The surface this binder covers is largely helical, with a patch of leucine, isoleucine and alanine side chains bordered by arginines and small polar residues. It belongs to an HTH arsR-type domain-containing protein from the Parcubacteria group, and the sequence shown may be just one domain of that protein. The binder is a minibinder of 63 residues. None of the binders here has been made or assayed, so every structure and every effect on binding is a prediction.

Target sequence: MLTKKQAEIIKNDVSKGSVQLAVMLNALSDTGRLKIFRLLTKYEDLCVTDLANVLEVSVPAASQGLRIMELSGLVKKERRGQMICYVVARDMPLVRALQRIVTGVHVTAKDSR

Starting binder: QFEFPEDSEMARQFAYGLVQAFKKQKDQGLKVREEISDEGYEIIERLLKRHNQPDALAILESL

Predicted starting complex, target first:
Amino acid sequence: MLTKKQAEIIKNDVSKGSVQLAVMLNALSDTGRLKIFRLLTKYEDLCVTDLANVLEVSVPAASQGLRIMELSGLVKKERRGQMICYVVARDMPLVRALQRIVTGVHVTAKDSR
Amino acid sequence: QFEFPEDSEMARQFAYGLVQAFKKQKDQGLKVREEISDEGYEIIERLLKRHNQPDALAILESL
């Protein structure tokens, strides 16, 4: 039998995970952003212009999608010389779980090749 | 091994929440099944069965 304190701890854990999951799923509830997520999971060196070209959308549209995903915690900026590219936030278990769902590729926090 | 314990409440919420989000996208006319890898489908299915979520499992099968 759970005590009142134990029940509150469990409720808090469930609430925190549910909120972060919901924010990330909302960020992926757009076809374009889902495709961006899949591409960034499979190809580590894509920047905004590459994504715009492959997806046949404007650079501003691709950038807006990436910004939404960054705010959700799904991706983060990474400097590549003079360019800023985006990478999936592979250090988070929830993000890696989402990567496996949409690509089937096993991804670890250190998986780069 | 999955990214968190498959018998955890987080795993249930992950699988359930994904199925609900995919259904919402399909109801909007989007091609959802093509965005789920075969491994991803099996993971979601396994988690839903493990957590006895038959309503969500039926939704998954309809995608």

At the outset, the binder's opening loop lies along target Pro93, Leu94, Arg96 and Ala97. Its first helix runs past target Leu21, Leu25 and Ser29, while a connecting loop and the second helix meet target Arg100 and Ile101. Each mutant carries one swap and is compared with the running best, initially this starting design.

## Glu3→Phe

Our model suggests that Glu3→Phe hinders recognition of the target. Glu3, in the binder's opening loop, rests against target Pro93, Arg96 and Ala97 and forms a salt bridge with Arg96. Phenylalanine is bulkier and cannot pair charges, which may be the difficulty, although the mutant's placement is too uncertain to assign new contacts. Glutamate stays.

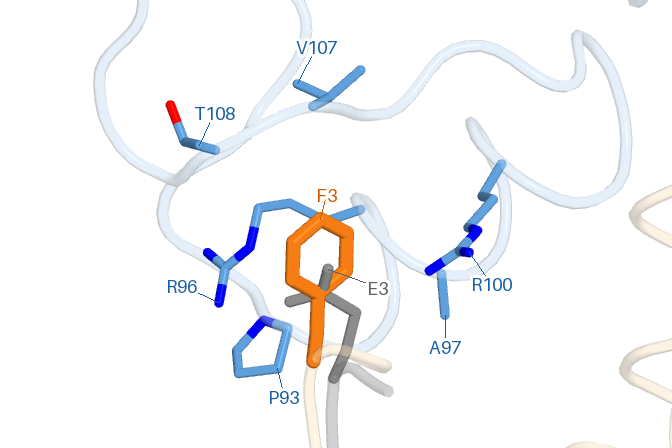
Glu3→Phe near target Pro93, Arg96, Ala97 and Arg100, with the old side chain gray, the new one orange and target residues blue. Dashes in these pictures mark polar contacts in a single prediction; the description keeps to bonds found in a majority of the models.

## Ile36→Val

Once Ile36→Val is introduced, the predicted interaction persists essentially unaltered. In the binder's connecting loop, either side chain only grazes target Ile101, so the missing methyl group probably has little to do. Binder Met10 loses touch with target Gly17, and binder Ser37 with target Thr103, at no evident cost. Isoleucine is retained.

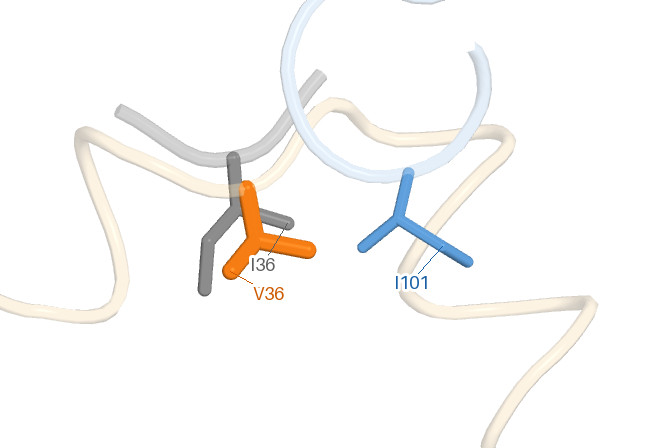
Ile36→Val beside target Ile101.

## Glu3→Asp

Taken alone, the Glu3→Asp mutant may well be a weaker predicted binder than the running best. Aspartate keeps the salt bridge to target Arg96 and the contact with Pro93, but no longer reaches Ala97. Binder Met10 and Phe14 also part from target Gly17 and Leu21, respectively. Charge is apparently not enough, and glutamate's extra methylene may let it pair with the arginine while the rest of the binder stays seated.

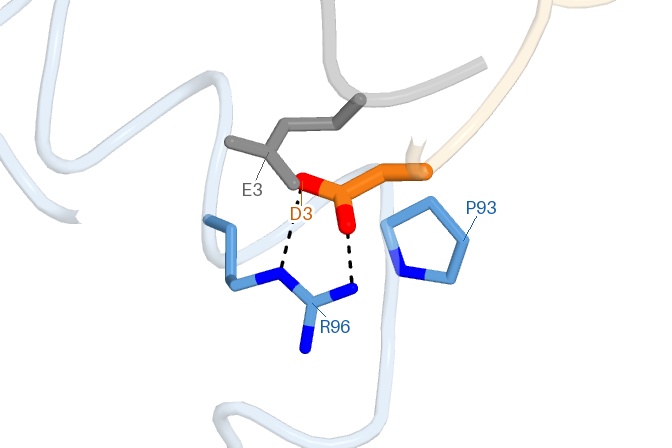
Glu3→Asp with target Pro93 and Arg96, the old binder laid onto the new pose.

## Gly40→Tyr

Relative to the running best, Gly40→Tyr is predicted to bind far worse. Gly40, in the binder's second helix, just brushes target Arg100 and Ile101, and the mutant has no reliable bound arrangement. A glycine with little contact can mark a place where two backbones approach closely, and there is probably no room here for a ring. The swap is discarded.

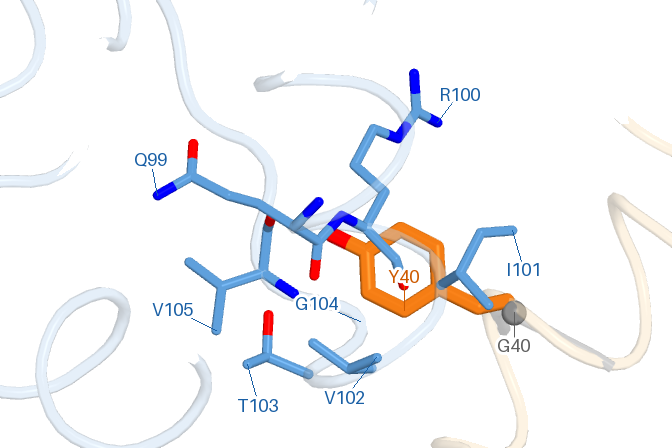
Gly40→Tyr laid onto the earlier design's pose, with target Gln99 through Val105.

## Phe14→Tyr

Under Phe14→Tyr, modelled binding to the target is worse. From the binder's first helix, Phe14 sits among target Leu21, Leu94, Ala97, Leu98 and Ile101. The tyrosine mutant cannot be positioned with confidence. A plausible reading is that this nonpolar hollow fits phenylalanine closely and offers an added hydroxyl neither space nor a hydrogen-bond partner. Phe14 remains.

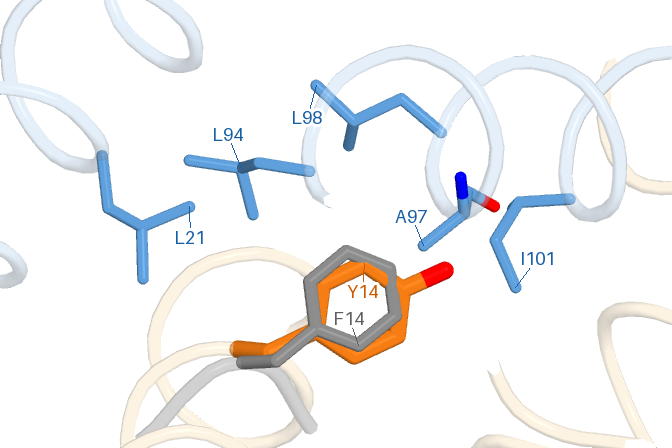
Phe14→Tyr among target Leu21, Leu94, Ala97, Leu98 and Ile101.

## Leu18→Tyr

Our model suggests that Leu18→Tyr severely hinders recognition. Binder Leu18, one helical turn beyond Phe14, nestles against target Leu25 and Ile101. With tyrosine, no dependable complex emerges. A long, rigid side chain with a polar tip is likely a poor match for a space bounded by aliphatic groups, and leucine is kept.

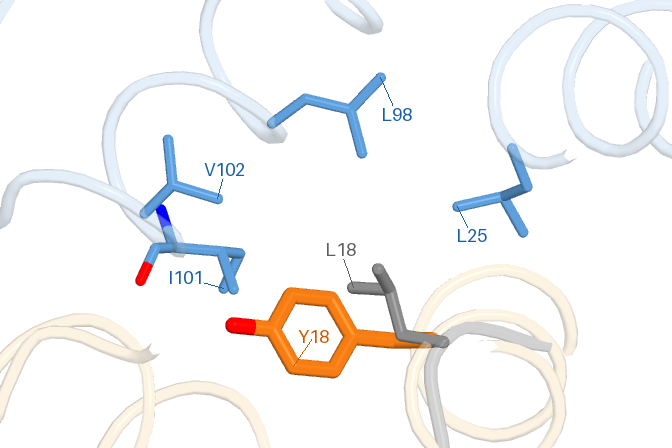
Leu18→Tyr laid onto the earlier design's pose, with target Leu25, Leu98, Ile101 and Val102.

## Glu3→Ala

Once Glu3→Ala is introduced, the computed interaction weakens. Alanine touches only target Pro93, giving up Ala97 and the salt bridge with Arg96. The backbone hydrogen bond between binder Gln1 and target Arg100 also disappears, which suggests that glutamate helps hold the neighboring stretch of loop in place. The running best is unchanged.

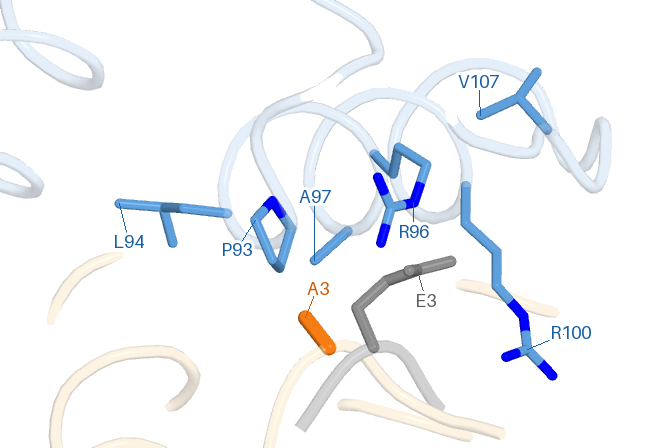
Glu3→Ala near target Pro93, Arg96, Ala97 and Arg100.

## Ala21→Leu

Taken alone, the Ala21→Leu mutant may well bind more tightly than the running best, according to the prediction. Ala21, in the binder's first helix, has no persistent contact with the target, whereas leucine reaches target Leu25, Leu28 and Ser29. Covering this mostly nonpolar surface seems to outweigh the loss of binder Gln25's contact with Ser29. The mutant becomes the running best.

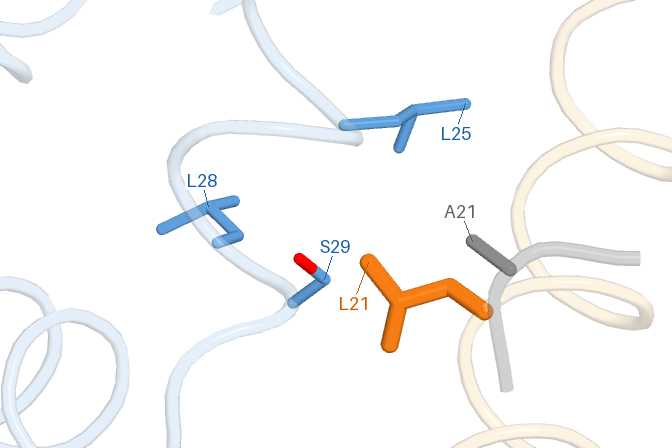
Ala21→Leu with target Leu25, Leu28 and Ser29.

## Phe2→Tyr

Relative to the running best, now carrying leucine at position 21, Phe2→Tyr probably binds worse in the model. Phe2 in the opening loop leans on target Ala97, but tyrosine finds no lasting partner. Binder Glu3, Phe4 and Glu39 also lose packing against target Arg96, Ala97 and Arg100, respectively, though binder Met10 gains target Leu21. The hydroxyl may unsettle the loop as a whole, and the swap is dropped.

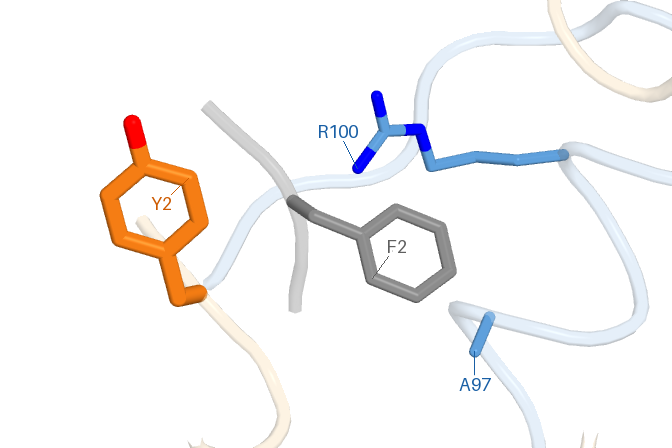
Phe2→Tyr near target Ala97 and Arg100.

## Glu3→Gln

Under Glu3→Gln, predicted binding is worse. Glutamine has glutamate's length without its charge, and of target Pro93, Arg96 and Ala97 it holds only the proline. Binder Phe4 slips from target Ala97, and binder Glu39 and Ile43 lose packing against target Arg100. Together with the phenylalanine, aspartate and alanine mutants, this implies that position 3 needs both charge and reach. Glu3 is kept.

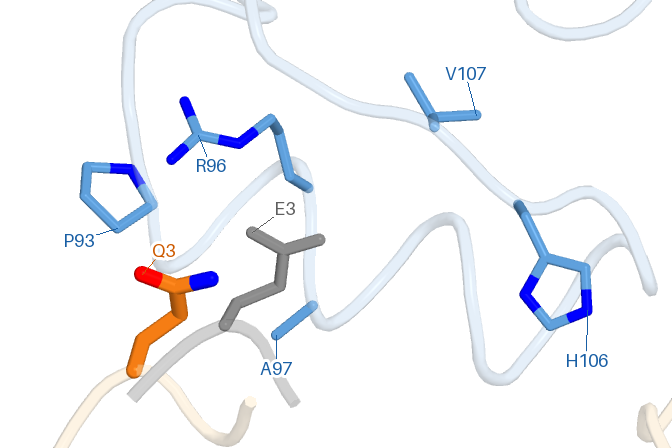
Glu3→Gln near target Pro93, Arg96 and Ala97.

## Ile43→Gln

Our model suggests that Ile43→Gln greatly hinders recognition. Ile43, in the binder's second helix, lies against target Arg100 and Ile101, while glutamine only skims Ile101. Binder Ser37 loses a hydrogen bond to the Ile101 backbone, and binder Phe4 and Glu39 lose packing too. New contacts from binder Lys24 to target Ser29 and binder Leu30 to target Thr31 do not compensate. A polar amide appears to be a poor cover for Ile101, so isoleucine stays.

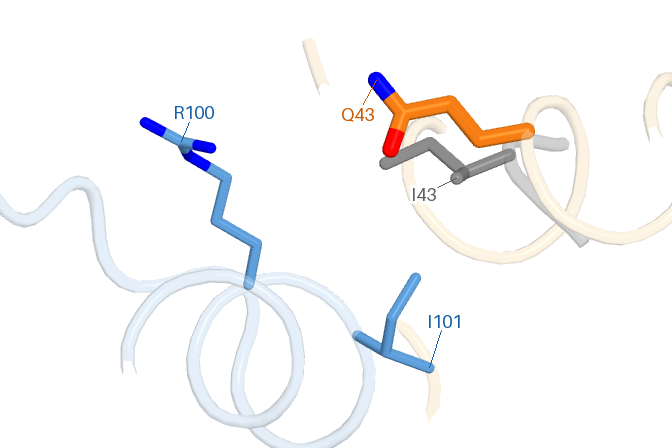
Ile43→Gln beside target Arg100 and Ile101.

## Leu21→Met

Once Leu21→Met is introduced in the binder, the modelled interaction remains about as strong. Methionine meets target Leu25, Leu28 and Ser29, just as leucine does. Since alanine falls short of them, this first-helix position seems to need nonpolar reach more than an exact shape. Leucine is carried forward.

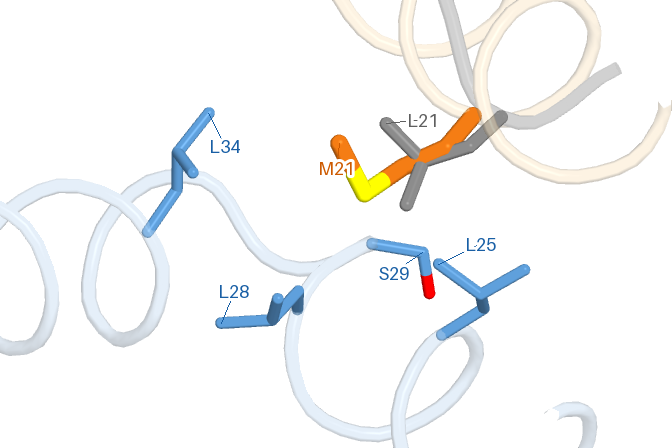
Binder Leu21→Met with target Leu25, Leu28, Ser29 and Leu34.

## Phe14→Met

Taken alone, the Phe14→Met mutant is expected to bind less tightly than the running best, in which Phe14 contacts target Ala97, Leu98 and Ile101. Methionine keeps Ala97 and Leu98 but trades Ile101 for Leu94. Binder Met10 picks up target Leu21, while binder Ser37 loses its hydrogen bonds to the Ile101 backbone. Considering tyrosine as well, the hollow seems to prefer a flat, wholly nonpolar ring, and Phe14 is retained.

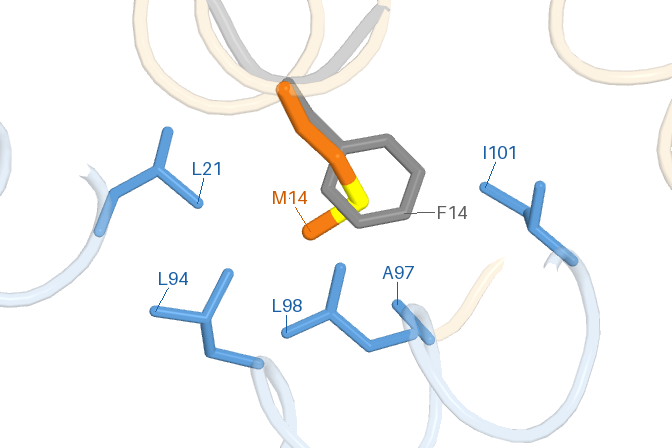
Phe14→Met among target Leu21, Leu94, Ala97, Leu98 and Ile101.

## Gln25→His

Relative to the running best, Gln25→His is predicted to bind far better. Gln25, late in the binder's first helix, makes only glancing contact with target Leu28 and Ser29. Histidine settles against target Ser29, Asp30, Thr31 and Leu34, and hydrogen-bonds to Thr31 and the Leu28 backbone. Its ring offers both a flat face and polar nitrogens, which plausibly suits this partly polar edge.

Binder Lys24 and Leu30 gain contact with target Ser29 and Thr31, respectively, while binder Glu39 loses packing against target Arg100. The same gains accompany Ile43→Gln, so the histidine's own contacts are the likelier cause. This mutant becomes the running best.

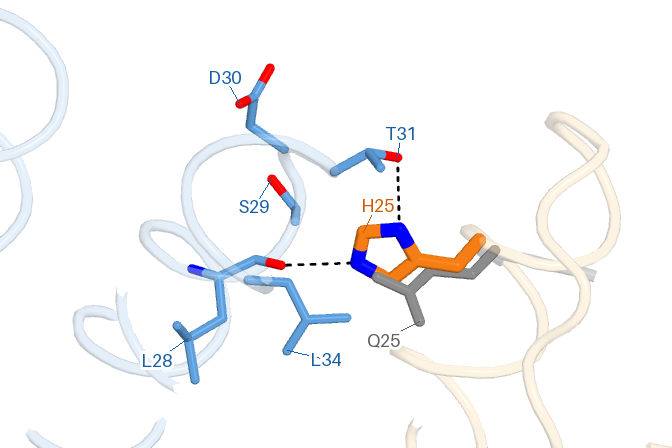
Gln25→His with target Leu28, Ser29, Asp30, Thr31 and Leu34.

## Gln28→Lys

Under Gln28→Lys, computed binding is essentially unaffected. Gln28 in the binder's first helix lightly touches target Ser29 and Thr31, and lysine brushes only Ser29, forming no salt bridge. Binder Glu39 gains a hydrogen bond to target His106 as binder Lys24 leaves target Ser29. The position appears peripheral, and glutamine stays.

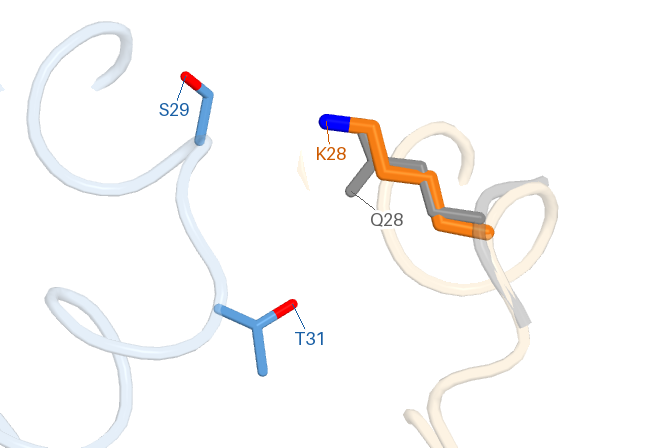
Gln28→Lys near target Ser29 and Thr31.

## Leu30→Tyr

Our model suggests that Leu30→Tyr has no appreciable effect on recognition. Both side chains rest on target Thr31 from the binder's connecting loop. Binder His25 gives up its contact with target Asp30 and its hydrogen bond to Thr31, but gains one to the Ser29 backbone. These changes may roughly cancel, and Leu30 is kept.

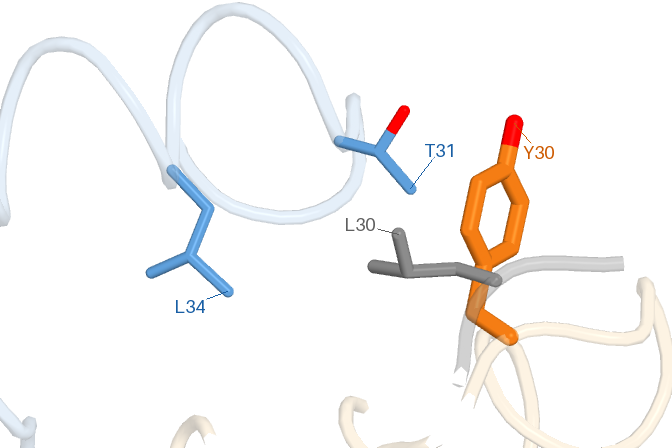
Leu30→Tyr near target Thr31 and Leu34.

## Gln20→Met

Once Gln20→Met is introduced, the predicted interaction is much as before. Neither side chain engages the target consistently, although the adjacent position 21 in the binder's first helix does. Added nonpolar surface presumably helps only where it meets a partner. The swap is not adopted.

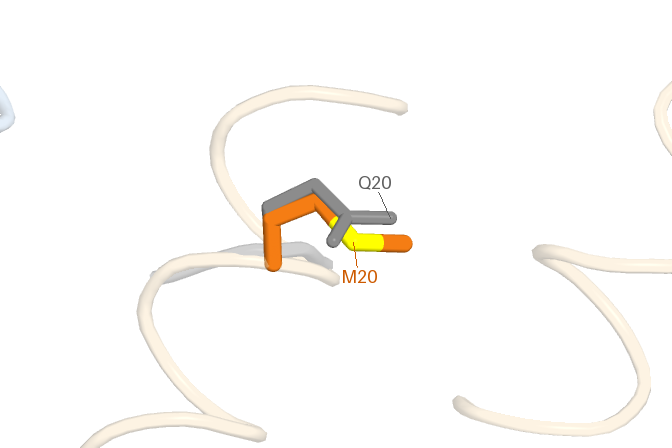
Gln20→Met, with no target residue close enough to be drawn.

## Lys31→Asn

Taken alone, the Lys31→Asn mutant may well match the running best in predicted affinity. This residue in the binder's connecting loop has no sustained target contact in either form, so its charge seems to matter little. Binder Glu39 regains packing against target Arg100, with no evident benefit. Lysine remains.

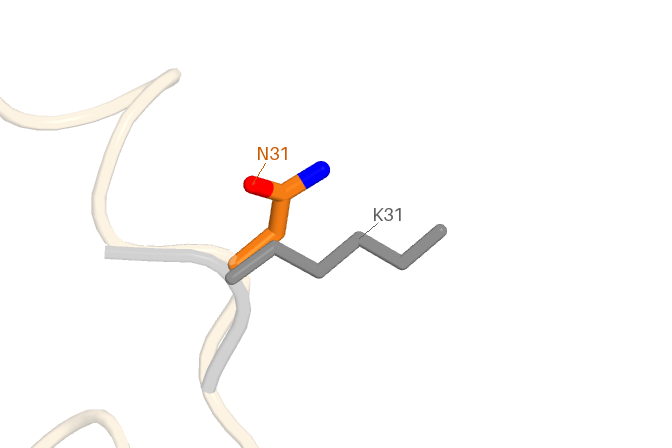
Lys31→Asn, with no target residue near enough to be shown.

## What the target asks of a binder

The best design overall carries Ala21→Leu and Gln25→His. It is predicted to bind far better than the starting design, and its interface is modelled with confidence.

Final binder: QFEFPEDSEMARQFAYGLVQLFKKHKDQGLKVREEISDEGYEIIERLLKRHNQPDALAILESL

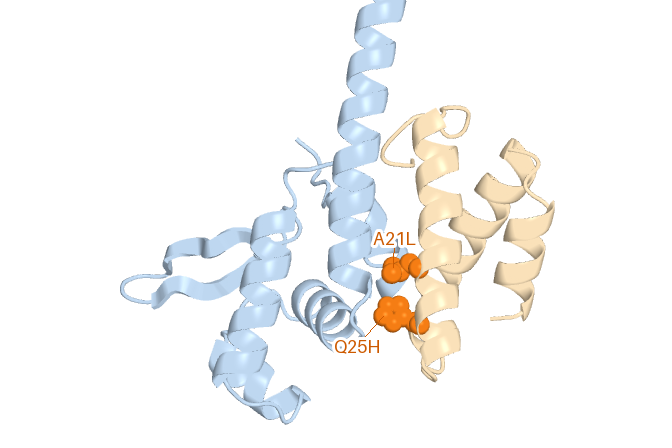
The whole final complex, with the target pale blue, the binder pale orange and the side chains that differ from the start as orange spheres.

The predictions favor a closely fitted nonpolar center around target Ala97, Leu98 and Ile101, supplied by binder Phe14, Leu18 and Ile43, with a close approach at Gly40. Binder Phe22 and Ile44 also cover target Ile101, and binder Ser37 hydrogen-bonds to the nearby target backbone, though these positions are not varied. On one flank, the predictions favor Phe2 against target Ala97 and a full-length glutamate at binder position 3 to pair with target Arg96. On the other, they favor leucine or methionine at binder position 21, reaching target Leu28 and Ser29, and histidine at position 25 to pack and hydrogen-bond along target Leu28 to Thr31.

The swaps tried at binder positions 20, 28, 30, 31 and 36 make little predicted difference. The changes to avoid, by these predictions, are tyrosine at binder positions 2, 14, 18 or 40, a flexible chain in place of the Phe14 ring, a polar amide at position 43, and any shortening or neutralizing of Glu3.